Biochemist: Which surface of the target does the binder cover?

Structural biologist: A patch of strands and loops on protein TonB, from an endosymbiont of Tevnia jerichonana. The binder is a nanobody. Everything here, structures and binding outcomes alike, is computed rather than measured in an assay.

Biochemist: Here are the sequences, numbered sequentially along each chain rather than by an antibody scheme.

Target: MPLVRIPPRYPRRALLRRSEGHVVVQFTIDPDGGVSDPKVVEAEPKGFFEQAALRAIRGWKFQPQLENGVAVARSATQTIRFSLKK

Starting nanobody: QVQLVESGGGLVQAGGSLRLSCAASGFTFSNHNIYWYRQAPGKEREWVAAISSNDGRSRYADSVKGRFTISRDNAKNTVYLQMNSLKPEDTAVYYCNVVEKLSATDIKNYWGQGTQVTVSA

A model of the two together, with the target as the first chain:
């Protein structure tokens, strides 16, 4: 769904422990398509990936919501996955 | 009931400054992002600036970057737009806006009545 997706940096501690997982982030898509107010609402496992996901999604861009031709803010969620596979 | 009331518009010469206010009520102001838009005659309403509730981060349309500053005062439930180095192209009705999620499927935009800004050459 994002128009621009910047991949997260894999956290060093997670690399050392060979941990994989995901983070669910709730955020606002602003009228310019940018991300504001990102908040973790789920993480598995907890404590490894949250900050990497939050840092990454701030650089993402989405298509703005249009209402009667006017770009308006809207809330959204995104799952960011961390995998060591290829 | 959500209400937004803009004020502070007026007539100003190019290069001048104005400060707009948006007084808000009927919702938890400190939890909501607030947006400024403007609409020039015969044109579509366009986004101008935004300020986040969480971290106070501000964002601006390219046409106003460096000239306009958005700020908020949560104690007064008010958002401001400081407009400097005004140009005739900034002439418009200025609106503030909030988005309220009423349910999973019912998302509503609220707009004020607007305040007129006229910039003369």
């Amino acid at each position: 769904m994002p128009l621009v997706r910047i991949p997260p940096r894999y956290p060093r501690r997670a690399l050392l422990r060979r941990s994989e997982g995901h983070v669910v982030v709730q955020f606002t898509i602003d009228p310019d398509g940018g991300v504001s107010d990102p908040k973790v609402v789920e993480a598995e496992p907890k404590g490894f990936f949250e900050q990497a996901a939050l840092r990454a999604i701030r650089g993402w861009k989405f298509q703005p919501q249009l209402e009667n031709g006017v770009a308006v803010a809207r809330s959204a969620t995104q799952t960011i996955r961390f995998s060591l596979k290829k | 009931q959500v209400q937004l009331v803009e004020s502070g518009g007026g007539l100003v010469q190019a290069g001048g400054s104005l400060r707009l206010s948006c007084a808000a009520s009927g919702f938890t102001f400190s939890n909501h992002n607030i947006y400024w838009y403007r609409q020039a005659p015969g044109k579509e309403r366009e986004w101008v600036a935004a300020i986040s509730s969480n971290d106070g981060r501000s964002r601006y349309a390219d046409s106003v970057k460096g000239r306009f500053t958005i700020s908020r005062d949560n104690a007064k439930n008010t958002v401001y737009l400081q407009m400097n180095s005004l140009k005739p192209e900034d002439t418009a009705v200025y609106y503030c806006n909030v988005v309220e999620k009423l349910s999973a499927t019912d998302i509503k935009n609220y707009w004020g009545q607007g305040t007129q800004v006229t910039v003369s050459a």

How do they meet?

Structural biologist: The binder's CDR1 and CDR2 face an acidic stretch of the target, including Asp30 and Asp37. Its framework covers target Pro31, Asp32 and Val70, while CDR3 reaches target Glu67, Val72 and Ala73.

Biochemist: What does Y35R/S52E/D55R/R57Y do?

Structural biologist: It is predicted to be strongly deleterious, so the starting design stays. No reliable pose emerges. Binder Tyr35 originally hydrogen bonds to target Asp30 and rests against Pro31 and Ala73, while binder Asp55 pairs with target Arg58. Losing these, and putting Glu52 near the target's acidic Asp37, could all contribute.

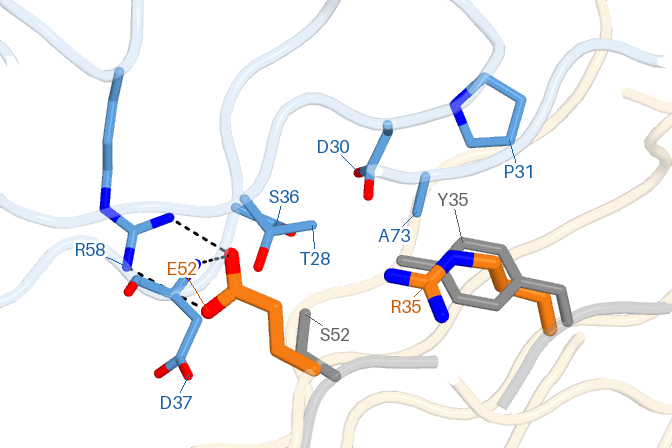
Y35R and S52E near target Asp30, Pro31 and Asp37, with old side chains gray, new ones orange and target residues blue. Only one of the repeated predictions is pictured each time, with dashes for its possible hydrogen bonds; a bond that most other predictions lack is treated as absent in the text.

Biochemist: And N33S/S52W/R57P/I107Y?

Structural biologist: Predicted binding is again sharply reduced, with no dependable pose, and we keep the start. Binder Asn33 originally hydrogen bonds to target Ser36 and Asp37, and Ser52 grazes them. Tryptophan may crowd that spot, and proline may distort CDR2.

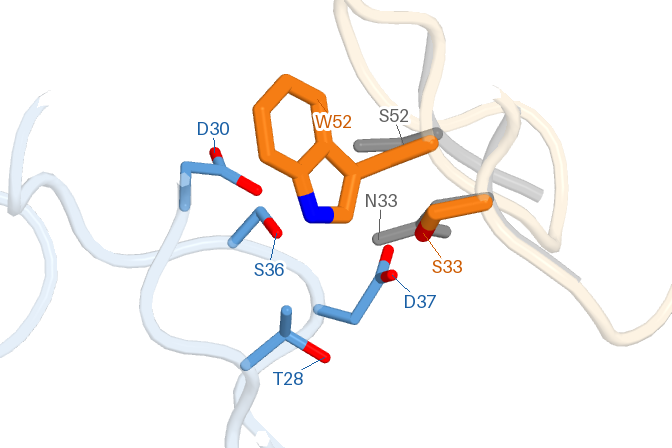
S52W and N33S, overlaid on the earlier pose, near target Ser36 and Asp37.

Biochemist: What about I107E, in CDR3?

Structural biologist: That is computed to be favorable and becomes the best design so far. The isoleucine has no lasting contact, whereas glutamate lies against target Arg74 and Ser75, hydrogen bonding to the serine's backbone and side chain. Its carboxylate probably anchors CDR3 to this strand.

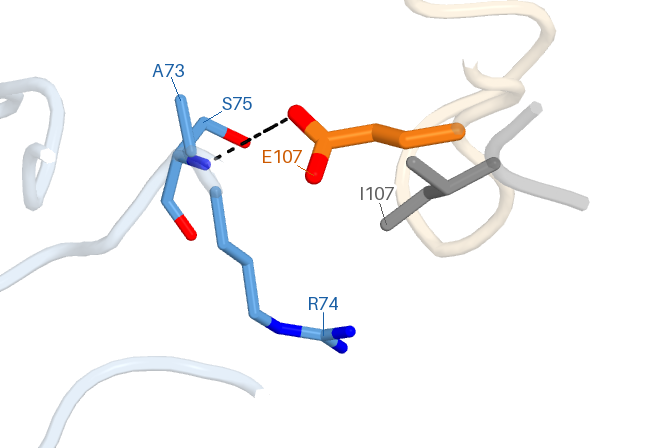
I107E beside target Ala73, Arg74 and Ser75.

Biochemist: How does R57Q/E107L/N109H compare?

Structural biologist: It is expected to be a weaker binder, so it is dropped. Binder Leu107 touches the target strand but cannot form glutamate's bonds to Ser75. Binder His109 trades a bond to target Glu67 for one to Ala73's backbone. Removing binder Arg57's positive charge from beside target Arg58 apparently fails to compensate.

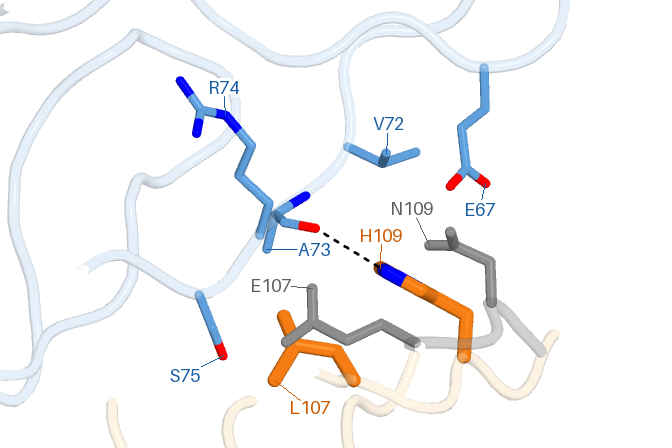
E107L and N109H near target Glu67, Ala73 and Ser75.

Biochemist: What happens with N33V alone?

Structural biologist: Predicted binding is unchanged, and the mutation isn't adopted at this step. Valine packs against target Ser36 and Asp37 instead of hydrogen bonding to them, while binder Ser53 and the Asn54 backbone gain bonds to Asp37. The exchange seems roughly even.

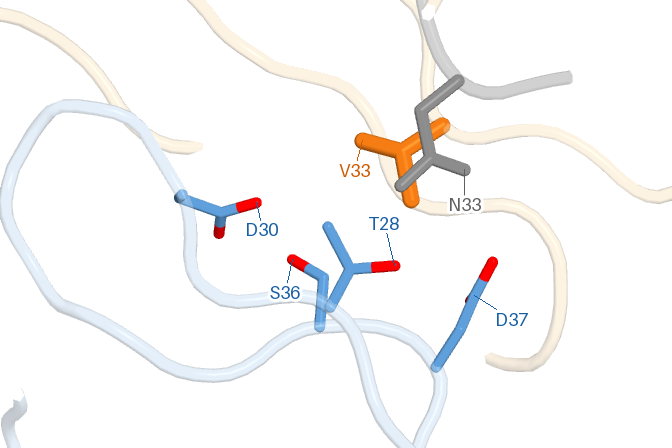
N33V beside target Ser36 and Asp37.

Biochemist: And N33P/S52R/D55M/N109S?

Structural biologist: This is computed to be unfavorable and is set aside. Binder Pro33 packs against target Thr28, Ser36 and Asp37, and binder Arg52 bonds to the target's Val35 backbone. But binder Met55 makes no lasting contact, and Ser109 loses asparagine's hold on target Glu67 and Val72, which may outweigh those additions.

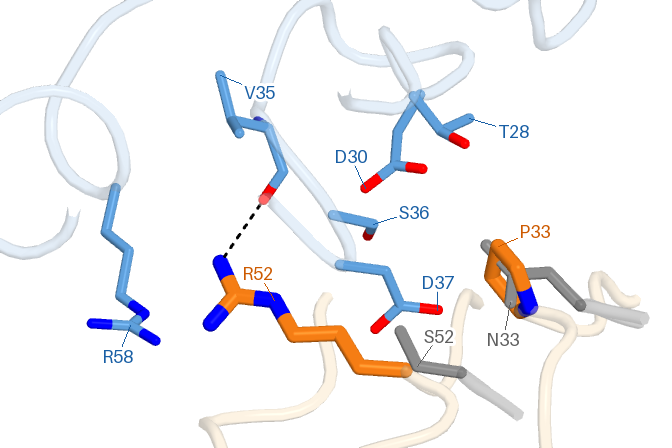
N33P and S52R near target Thr28, Val35, Ser36 and Asp37.

Biochemist: Next comes N33V/N54G/V99L.

Structural biologist: Predicted binding is improved, making this the best design so far. Binder Val33 rests on target Asp37, which accepts hydrogen bonds from Ser53 and the Gly54 backbone in CDR2. The longer Leu99 extends the binder's packing from target Ala73 to Arg74. Since N33V alone is predicted to be neutral, the gain probably involves the other mutations.

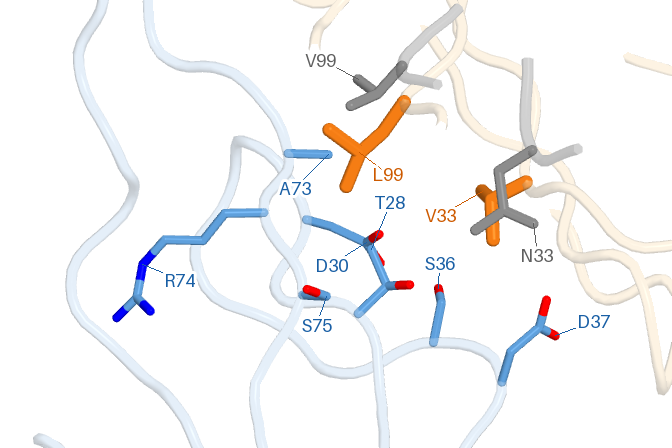
N33V and V99L near target Asp37, Ala73 and Arg74.

Biochemist: From there, what does G54A/R57N/L99Y do?

Structural biologist: It is predicted to be deleterious and isn't kept. Binder Ala54 preserves the backbone bond to target Asp37, and Asn57 has no lasting contact. Binder Tyr99 bonds to target Ser75's backbone, while Glu107 loses its bonds there and pairs with target Arg74. The tyrosine may displace a more useful partner.

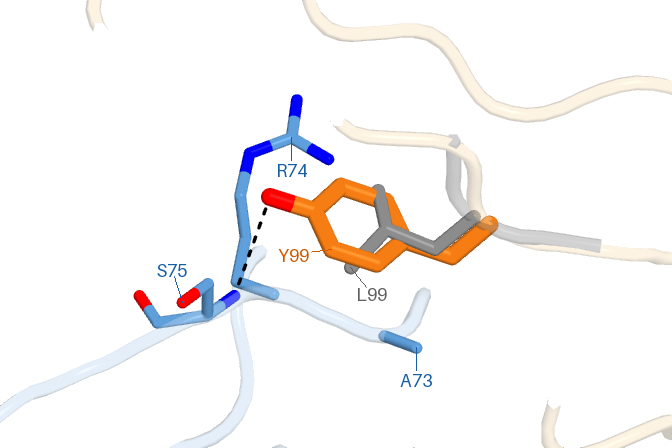
L99Y beside target Ala73, Arg74 and Ser75.

Biochemist: And S53G/R59K/L99G/N109T?

Structural biologist: We expect a weaker binder and leave it behind. Binder Lys59 retains the salt bridges to target Asp30 and Asp32 but loses the bond to Ser36. Binder Gly53 lacks the hydroxyl that binds target Asp37. In CDR3, Gly99 and Thr109 give up most of their predecessors' contact, and Glu107 releases target Ser75, suggesting a looser loop.

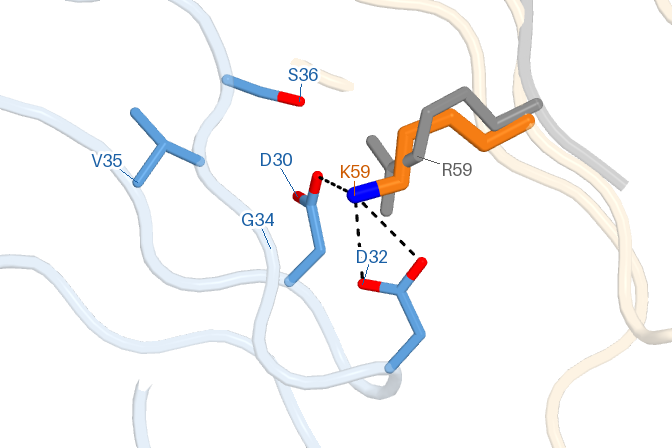
R59K near target Asp30, Asp32 and Ser36.

Biochemist: What about V33I/R59Y/L99M?

Structural biologist: Predicted binding is greatly reduced, so nothing carries forward. The pose is too uncertain to read. Tyrosine cannot replace binder Arg59's salt bridges to target Asp30 and Asp32, a plausible cause, though the other mutations may contribute.

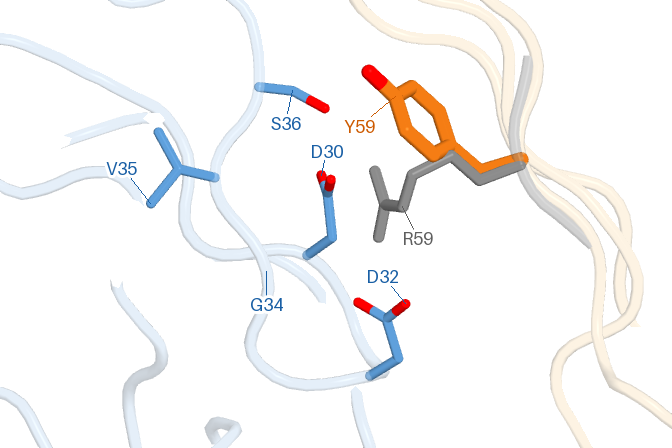
R59Y, overlaid on the earlier pose, near target Asp30 and Asp32.

Biochemist: How does H32N/I34M/T105S fare?

Structural biologist: It is predicted to be neutral and isn't taken up. None of these binder positions holds a contact with the target, before or after.

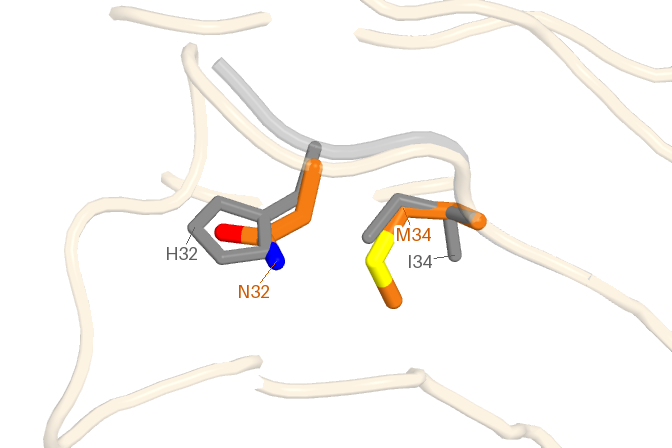
H32N and I34M, with no target residue close enough to draw.

Biochemist: And A104G?

Structural biologist: Predicted binding is unchanged, so alanine stays. Neither version of this CDR3 residue engages the target. Binder Arg59 gains contact with target Gly34, to no evident effect.

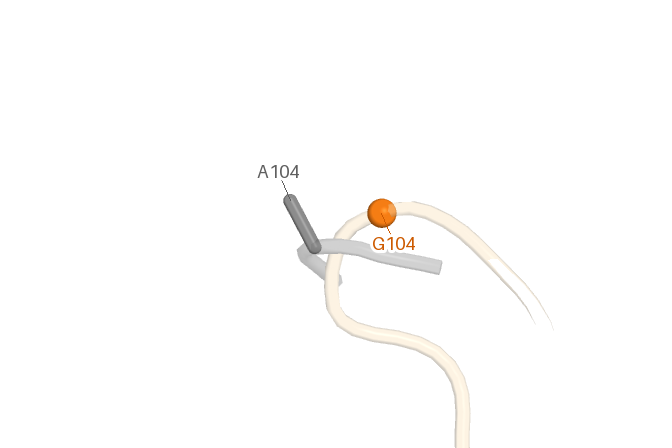
A104G, with no target residue close enough to draw.

Biochemist: What does V33H/L99Y/K101T/E107H give?

Structural biologist: It is computed to be highly unfavorable and is discarded. Binder His33 touches more of the target, but Ser53 and Gly54 lose their bonds to target Asp37, perhaps through crowding. Binder Tyr99 again bonds to target Ser75's backbone, His107 engages Arg74 instead of Ser75, and Thr101 loses a glancing contact.

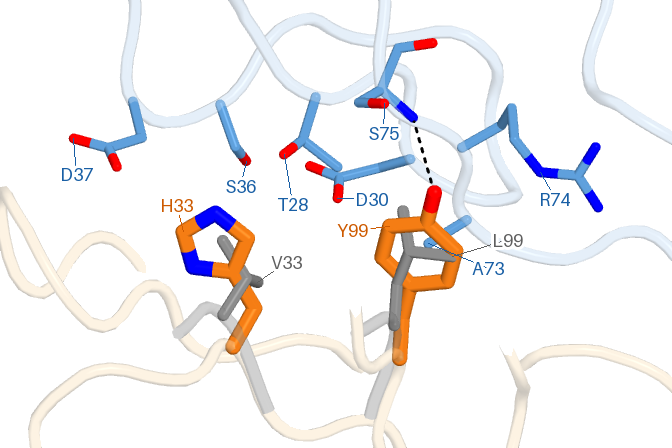
L99Y and V33H near target Asp37, Arg74 and Ser75.

Biochemist: And S53E/E107M/N109I?

Structural biologist: This is expected to be a much weaker binder, with no trustworthy pose, and is dropped. Binder Glu53 could repel target Asp37. The methionine and isoleucine side chains also lack polar groups suited to bonding with target Ser75 and Ala73.

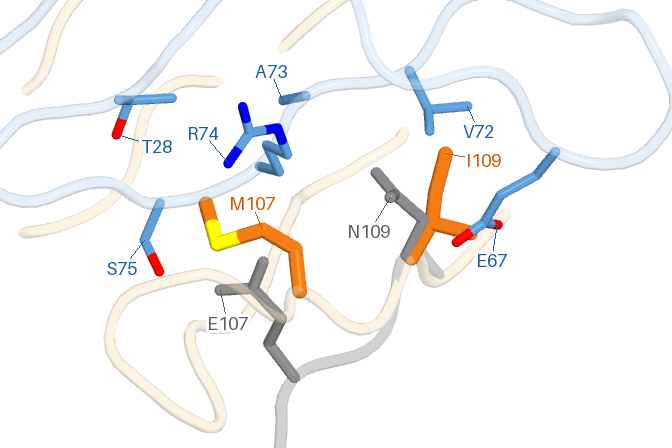
N109I and E107M, overlaid on the earlier pose, near target Val72, Ala73 and Ser75.

Biochemist: What about Y35W/D55W/E107Q/N109I?

Structural biologist: Predicted binding is reduced, so the best design so far stands. Binder Trp35 still bonds to target Asp30, and Gln107 to the target backbone. However, binder Trp55 forfeits the salt bridge to target Arg58, Gln107 misses the Ser75 side chain, and Ile109 loses the Ala73 bond. These losses may add up.

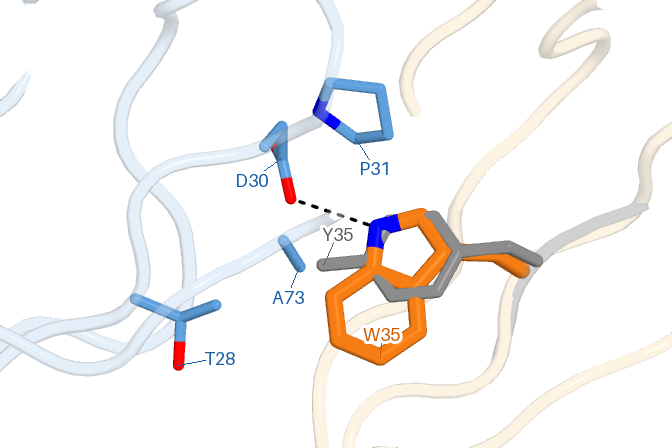
Y35W near target Thr28, Asp30, Pro31 and Ala73.

Biochemist: Does S58T matter?

Structural biologist: It is predicted to be neutral, and serine stays. Neither side chain at this CDR2 position keeps contact with the target.

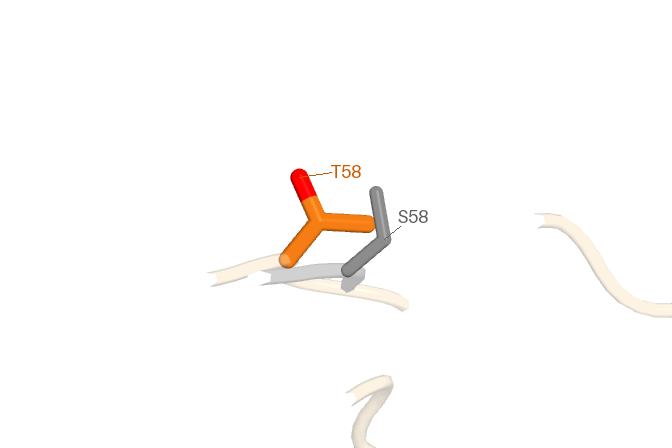
S58T, with no target residue close enough to draw.

Biochemist: And N31D, in CDR1?

Structural biologist: Predicted binding is unchanged, so it isn't adopted here. Both residues only brush target Asp37, perhaps too lightly for the added negative charge to matter.

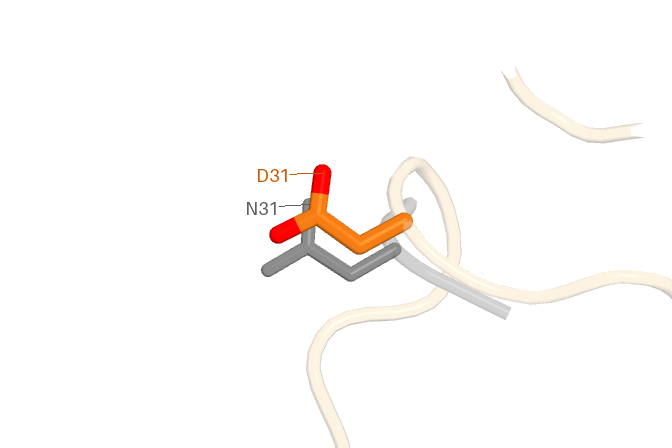
N31D, with no target residue close enough to draw.

Biochemist: What about N31D/I34M/E100V/D106P?

Structural biologist: That is predicted to be beneficial and becomes the best design so far. The contacts don't explain it: binder Asp31 still only brushes target Asp37, and the other positions make no lasting contact. N31D alone, and I34M in another combination, leave predicted binding unchanged. E100V or D106P might therefore help by shaping CDR3, but neither is isolated.

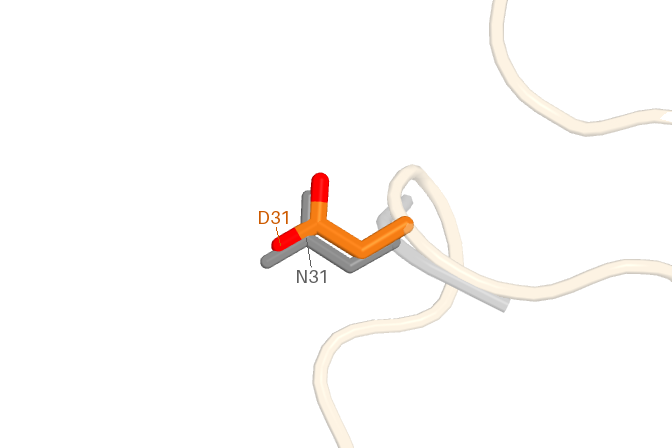
N31D, with no target residue close enough to draw.

Biochemist: Which design is best overall?

Structural biologist: That one, carrying N31D/N33V/I34M/N54G/V99L/E100V/D106P/I107E. It is expected to be a much stronger binder than the start, and its interface is predicted with confidence.

Final nanobody: QVQLVESGGGLVQAGGSLRLSCAASGFTFSDHVMYWYRQAPGKEREWVAAISSGDGRSRYADSVKGRFTISRDNAKNTVYLQMNSLKPEDTAVYYCNVLVKLSATPEKNYWGQGTQVTVSA

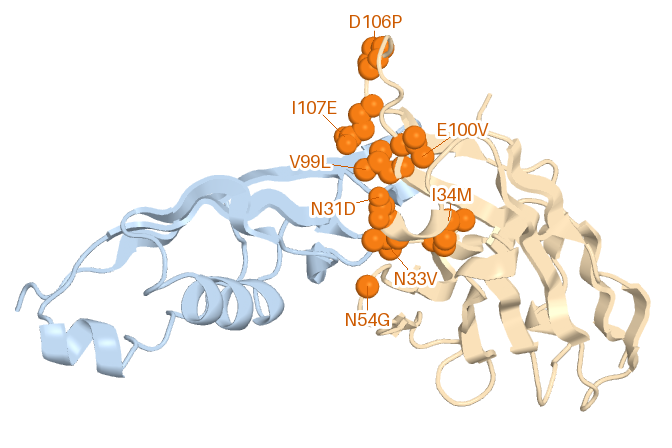
The final complex, with target pale blue, binder pale orange and side chains differing from the start as orange spheres.

Biochemist: So what does this target want from a binder?

Structural biologist: The predictions favor glutamate at binder position 107, hydrogen bonding to target Ser75, the only mutation shown to help by itself. Alongside it, they favor a medium-sized hydrophobic Leu99 against target Ala73 and Arg74, and a polar Asn109 bonding to Ala73's backbone.

On the acidic stretch, the favored binder offers a positive Arg59 to Asp30 and Asp32, an aromatic hydrogen bond donor, Tyr35, to Asp30, and Ser53's hydroxyl and backbone to Asp37, with a compact Val33 nearby. Its framework residues Tyr37, Arg45, Trp47 and Trp111 cover target Pro31, Asp32, Val70 and Val72, though their preferences are untested.

The predictions argue against bulky residues at binder position 52, an acid at 53, tyrosine or glycine at 99, and losing the charge at 59 or the polar side chains at 107 and 109. Those warnings are inferences, because each comes from mutations made together.